The target is small ribosomal subunit protein uS10 from Mycoplasma pneumoniae.

Target sequence: MNAANAVKYPELKIKLESYDSTLLDLTTKKIVEVVKGVDVKIKGPLPLPTKKEVITIIRSPHVDKASREQFEKNRHKRLMILVDVNQGAIDSLKRIKIPVGVTLRFSK

Starting antibody Fv, numbered sequentially along each chain: VH: EVQLVQSGAEVKKPGSSVKVSCKASGGSLSNSYISWVRQAPGQGLEWMGGILPEYDAANYAQKFQGRVTITADESTSTAYMELSSLRSEDTAVYYCARDSPSDFYLLESWGQGTLVTVSS VL: NFMLTQPHSVSESPGKTVTISCTRSSGSIGRDDYYWYQQRPGSAPTTVIYRNDKRPSGVPDRFSGSIDSSSNSASLTISGLKTEDEADYYCQSGDYGKYRLVFGGGTKLTVL

Folding the sequences together gives this model.
Amino acid sequence: MNAANAVKYPELKIKLESYDSTLLDLTTKKIVEVVKGVDVKIKGPLPLPTKKEVITIIRSPHVDKASREQFEKNRHKRLMILVDVNQGAIDSLKRIKIPVGVTLRFSK
Amino acid sequence: EVQLVQSGAEVKKPGSSVKVSCKASGGSLSNSYISWVRQAPGQGLEWMGGILPEYDAANYAQKFQGRVTITADESTSTAYMELSSLRSEDTAVYYCARDSPSDFYLLESWGQGTLVTVSS
Amino acid sequence: NFMLTQPHSVSESPGKTVTISCTRSSGSIGRDDYYWYQQRPGSAPTTVIYRNDKRPSGVPDRFSGSIDSSSNSASLTISGLKTEDEADYYCQSGDYGKYRLVFGGGTKLTVL
């Protein structure tokens, strides 16, 4: 059998996360361009619900309400699903350089 | 063959909301992207947004951001589109459409359409 | 962001050939794929061309699609026109990097 074109994963899910939505979208676009080059079908990319994180910082050595600040961090998420993935697609994805601040996860 | 069956026509007053349902008959919404597309009388097709129900991942056209909410219930194989703050310009036929198993951007199956009339 | 522009109407005689254009306003036509839908009054749209030049089962081979980089446009061509081809036609593409679908304004085809 020809292993180079054999389907290795019927579906491969790619999740990307970042606190920087602009960087996340640029990274997502780069992955899409690579995947289009290897003849693999794509579902997405689509945004997933954003996780809001609230961080409270105390600016005074005396803890009181006037010295407290609250900050929000939003963890943005994107989902792509690759269909009928062969080894060539996997090898191409492995060569992509992921910038600092973006987390990429694969699942089957 | 899976068919998309939508809720019936509605008449609404300005300022109210409408929620249109879209049920997959004879199948499920698993692995489907469900789009909502509207068409005002004598006008063209306009994509409003869509949802990937398996992941609760909705996204919206910029024009409708803040007024439209798209949801789905996998247990009943039904997607919903809710449009708020209705105006007379929102009078249209609202369609749901399902992607193709092999092409995410192809709207392969369409519901029958739901006429929403906004009048005072 | 980009728009897809179609002529508002076209007409041609039975047996002749008509071409409906779909011009992309920004970025290369080749960044995305193009889809064509036929819609008759009172009915939901149906697909006549997908992924630029492919026909679904049941669509006659007189329907064809093409891409032209020099005019930055996609086209639907209907040869051997029949009166039953009289309908509205919409082009559509995905915007792969921006998570949306884009429709052209639609073209009313009249067969005289």

All structures and binding effects here were computed rather than measured, and may not hold in an experiment.

## Candidate 1: Two positions in CDR-L3

With light-chain G97->V/Y99->F, predicted affinity rose, and this candidate became the running best. G97 had made no consistent contact, whereas valine grazed target K29. Removing the hydroxyl at 99 gave up hydrogen bonds to target D25 and R78, but the ring still lay against P45, P47 and R78. This comparison alone could not divide the credit between the mutations.

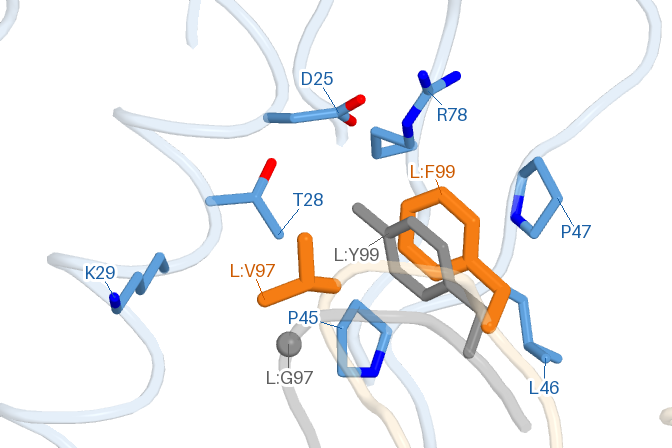
Light-chain G97->V/Y99->F near target D25, K29, P45, P47 and R78, with old side chains gray, new ones orange and target residues blue. These views use one predicted model apiece and draw its polar contacts as dashes; the text goes by what most predictions agree on, which may be fewer bonds.

## Candidate 2: Valine in CDR-H2

Heavy-chain A57->V was predicted to bind better and was carried forward. Alanine had only brushed target L46 and L48, while valine packed against both. The branched side chain probably filled space beside these hydrophobic leucines that a methyl group could not.

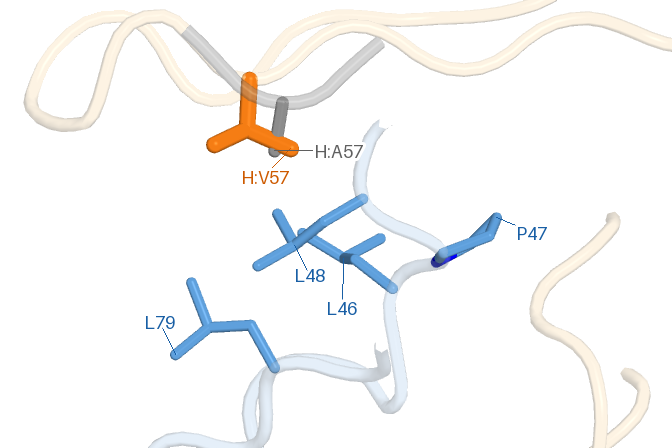
Heavy-chain A57->V beside target L46, P47, L48 and L79.

## Candidate 3: Both CDR3 loops

Predicted affinity fell with heavy-chain F104->Y/light-chain K98->I, so neither was kept. Tyrosine preserved the packing against target I42, K43 and G44 and added a hydrogen bond to the G44 backbone. Isoleucine reached target P47 and R78 but lacked lysine's salt bridge to D25. That loss is a plausible cause, though the mutations were not separated.

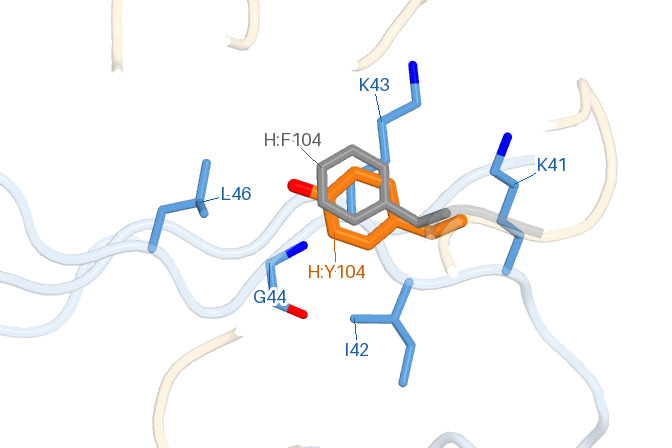
Heavy-chain F104->Y with target I42, K43, G44 and L46.

## Candidate 4: Two smaller residues

Heavy-chain S102->G/light-chain Y34->V was predicted to bind worse than the running best and was dropped. Position 102 only skimmed target K41 before and after, and neither residue at 34 held a lasting target contact. Direct contacts do not explain the result, although glycine may have loosened CDR-H3.

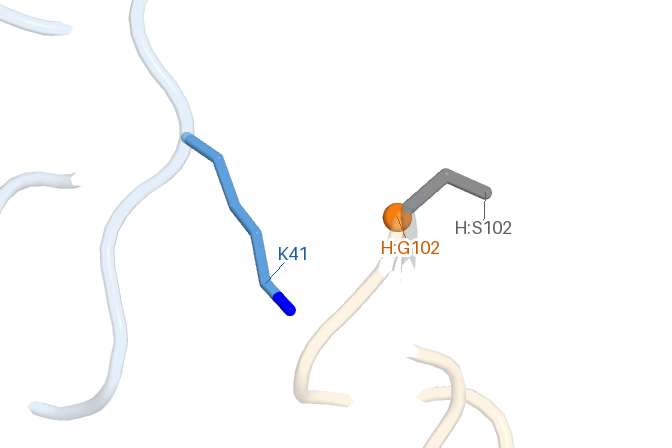
Heavy-chain S102->G near target K41.

## Candidate 5: Tryptophan in CDR-L3

Light-chain L101->W lowered predicted affinity, and leucine stayed. Neither side chain consistently reached the target. Elsewhere, heavy-chain V57 came away from target L46, and heavy-chain Y105 lost its hydrogen bond to the target G44 backbone. Other contacts formed, but the added bulk may have disturbed the interface indirectly.

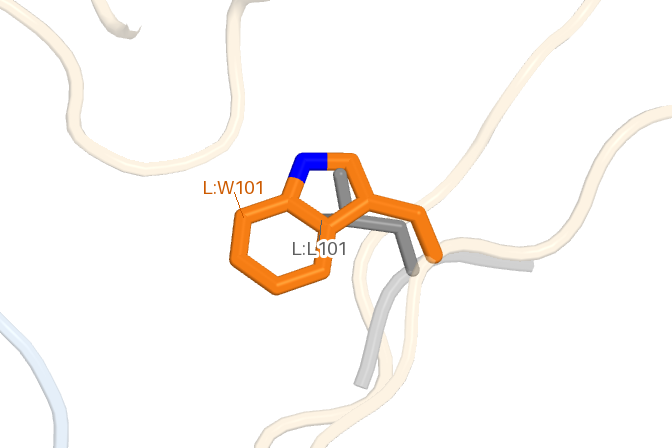
Light-chain L101->W, with no target residue near enough to draw.

## Candidate 6: Glutamate and methionine

For heavy-chain L52->E/light-chain F99->M, predicted affinity was far lower, and the pair was discarded. Both original residues had rested against target L46. The mutant could not be placed reliably on the target, so its contacts are unknown. A charge beside that leucine, the loss of the aromatic ring, or both could be responsible.

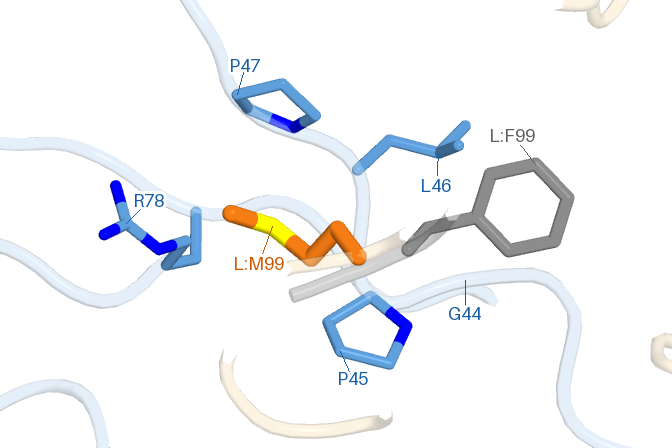
Light-chain F99->M with target P45, L46, P47 and R78.

## Candidate 7: Tryptophan in CDR-H2

Heavy-chain A58->W gave slightly higher predicted affinity and joined the running best. Despite its size, tryptophan made only glancing contact with target P47, just as alanine had. The contacts offer no clear reason for the small gain.

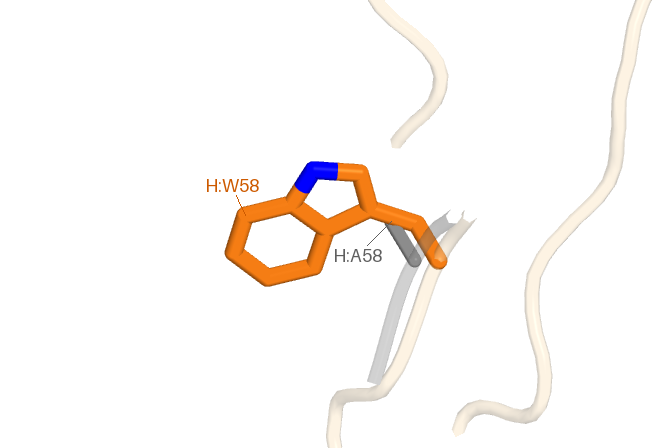
Heavy-chain A58->W, with no target residue within drawing range.

## Candidate 8: The CDR-H3 proline

Predicted affinity fell sharply with heavy-chain P101->W, and proline was retained. Tryptophan kept the backbone hydrogen bond to target K41 and added packing against K41 and V83. However, salt bridges disappeared between heavy-chain D99 and target K41, and between light-chain K98 and target D25. Proline may have held the loop in a shape worth more than the extra packing.

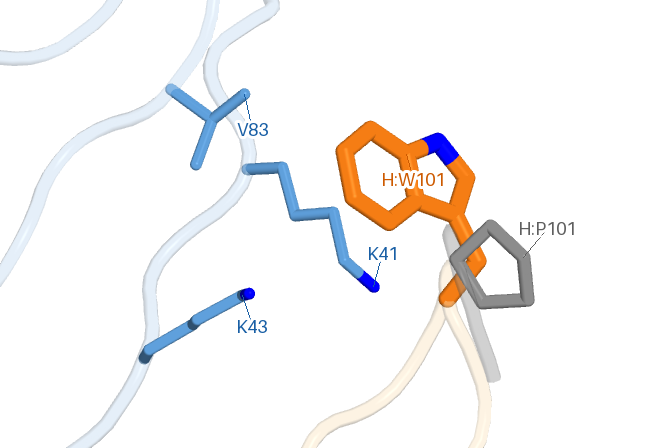
Heavy-chain P101->W beside target K41, K43 and V83.

## Candidate 9: The CDR-L3 lysine

Light-chain K98->H was predicted to bind worse and was set aside. Lysine had lain against target D25 and formed a salt bridge with it, whereas histidine made no persistent contact. Being shorter and mostly uncharged, it probably could not pair with the aspartate, a limitation shared by the neutral isoleucine in candidate 3.

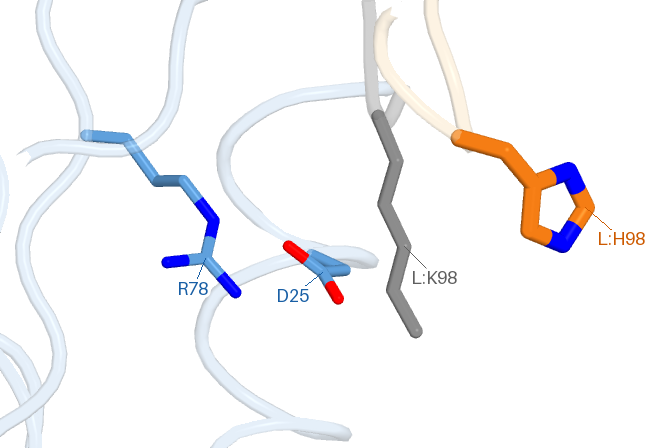
Light-chain K98->H near target D25 and R78.

## Candidate 10: Revisiting light-chain 99

The reversion, light-chain F99->Y, had lower predicted affinity, so phenylalanine remained. Tyrosine recovered its hydrogen bonds to target D25 and R78, but gave up packing on L46 and a backbone hydrogen bond with P45. Heavy-chain D99, S100 and P101 also lost their polar contacts with target K41. Accommodating the hydroxyl apparently cost more than it returned.

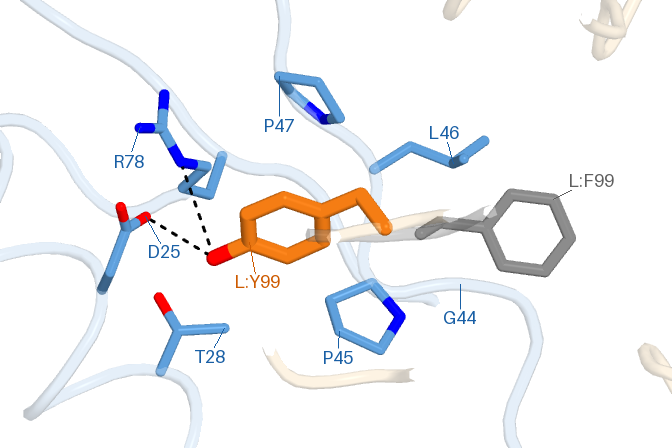
Light-chain F99->Y with target D25, P45, L46, P47 and R78.

## Candidate 11: A larger ring in CDR-H3

With heavy-chain F104->W, predicted affinity fell, leaving the running best unchanged. Phenylalanine had covered target I42, K43, G44 and L46. Tryptophan traded I42 for I81, the binder shifted on the target, and heavy-chain Y55 rearranged its contacts. The larger ring seems not to have fitted the existing pose.

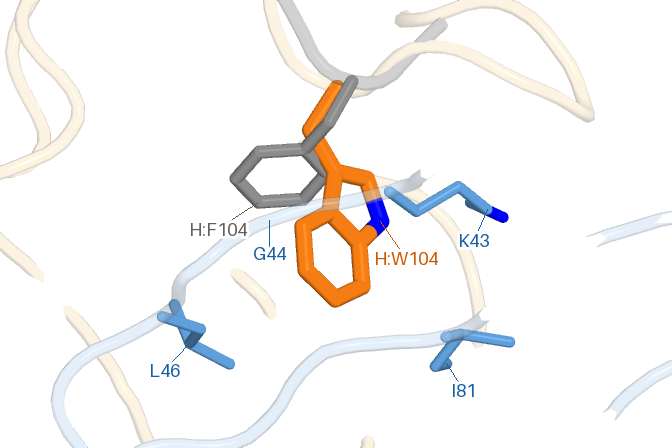
Heavy-chain F104->W near target K43, G44, L46 and I81, with the old binder superimposed on the new pose.

## Candidate 12: Glutamine in CDR-L3

Predicted affinity was probably lower for light-chain Y96->Q, which was not adopted. Tyrosine had packed against target V32 and K36, while glutamine offered only a hydrogen bond to K36. A broad ring may better suit the surface formed by valine and the hydrocarbon part of lysine.

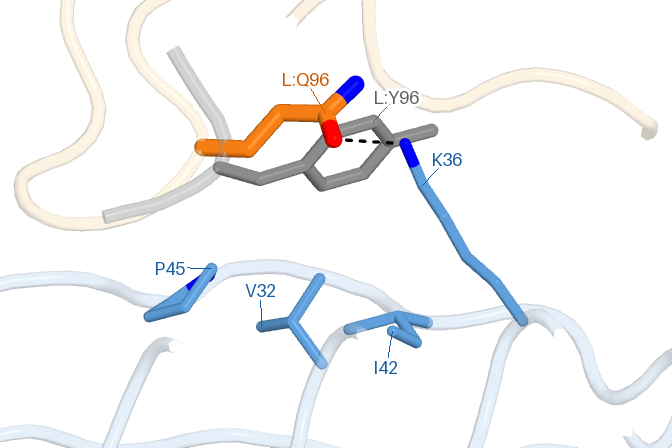
Light-chain Y96->Q beside target V32, K36, I42 and P45.

## Candidate 13: Serine in CDR-H1

Heavy-chain N31->S left predicted affinity about the same, and asparagine stayed. It had lightly touched target E11 and K43, and serine just reached K43. Neither side chain appeared to contribute much.

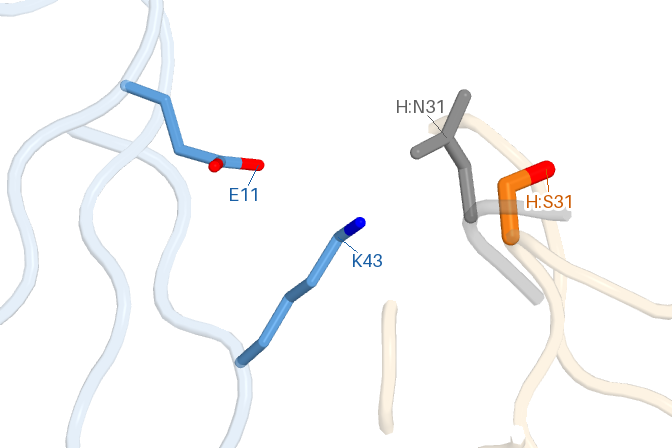
Heavy-chain N31->S near target E11 and K43.

## Candidate 14: Isoleucine in CDR-L3

Light-chain Y96->I was predicted to bind worse, and tyrosine was kept. Isoleucine still met target V32 but exchanged K36 for P45, and light-chain K98 lost its salt bridge to target D25. Together with the glutamine result, this suggests that the ring's shape and reach mattered, beyond hydrophobicity alone.

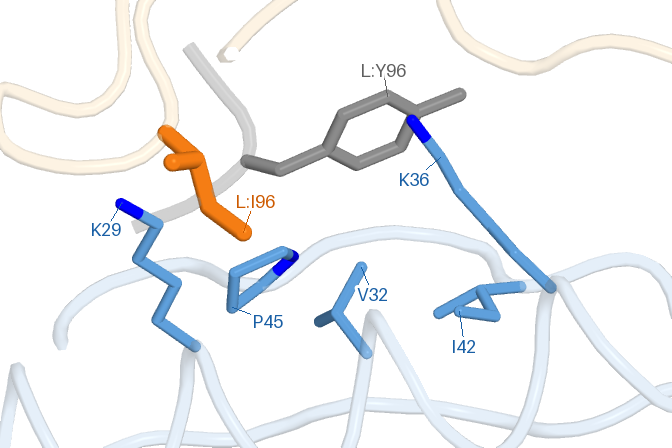
Light-chain Y96->I with target K29, V32, K36 and P45.

## What the predictions favor

The best design was candidate 7, combining heavy-chain A57->V/A58->W with light-chain G97->V/Y99->F. It was predicted to bind far better than the start, with moderate confidence in the modelled interface.

Final sequence: VH: EVQLVQSGAEVKKPGSSVKVSCKASGGSLSNSYISWVRQAPGQGLEWMGGILPEYDVWNYAQKFQGRVTITADESTSTAYMELSSLRSEDTAVYYCARDSPSDFYLLESWGQGTLVTVSS VL: NFMLTQPHSVSESPGKTVTISCTRSSGSIGRDDYYWYQQRPGSAPTTVIYRNDKRPSGVPDRFSGSIDSSSNSASLTISGLKTEDEADYYCQSGDYVKFRLVFGGGTKLTVL

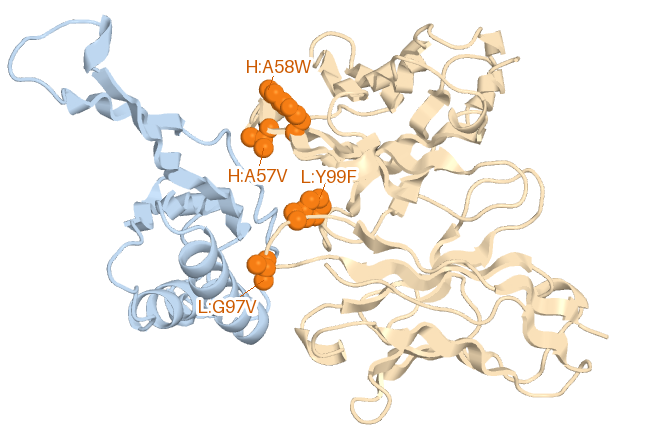
The final complex, with the target pale blue, the binder pale orange and side chains that differ from the start as orange spheres.

The predictions favor well-fitted hydrophobic side chains along the target loop from I42 to L48: leucine at heavy-chain 52, valine at heavy-chain 57, and phenylalanine at both heavy-chain 104 and light-chain 99. Heavy-chain Y105 and the light-chain F99 backbone add hydrogen bonds to that loop's backbone. Against the target helix, the preference is for an aromatic ring at light-chain 96 spanning V32 and K36. Light-chain V97 packs nearby, though its contribution was never isolated.

Around this core, the model pairs opposite charges. A long, positive side chain at light-chain 98 facing target D25 has the best support. Heavy-chain D99 and light-chain D33 pair with target K41 and K36, respectively, but were never mutated.

The predictions argue against tryptophan at heavy-chain 101 or 104 or light-chain 101, a hydroxyl on the light-chain 99 ring and, less certainly, a charge beside target L46. Extra local contacts often came with losses elsewhere, so the favored mutations are those that improve the fit while preserving the salt bridges and backbone hydrogen bonds of the CDR3 loops.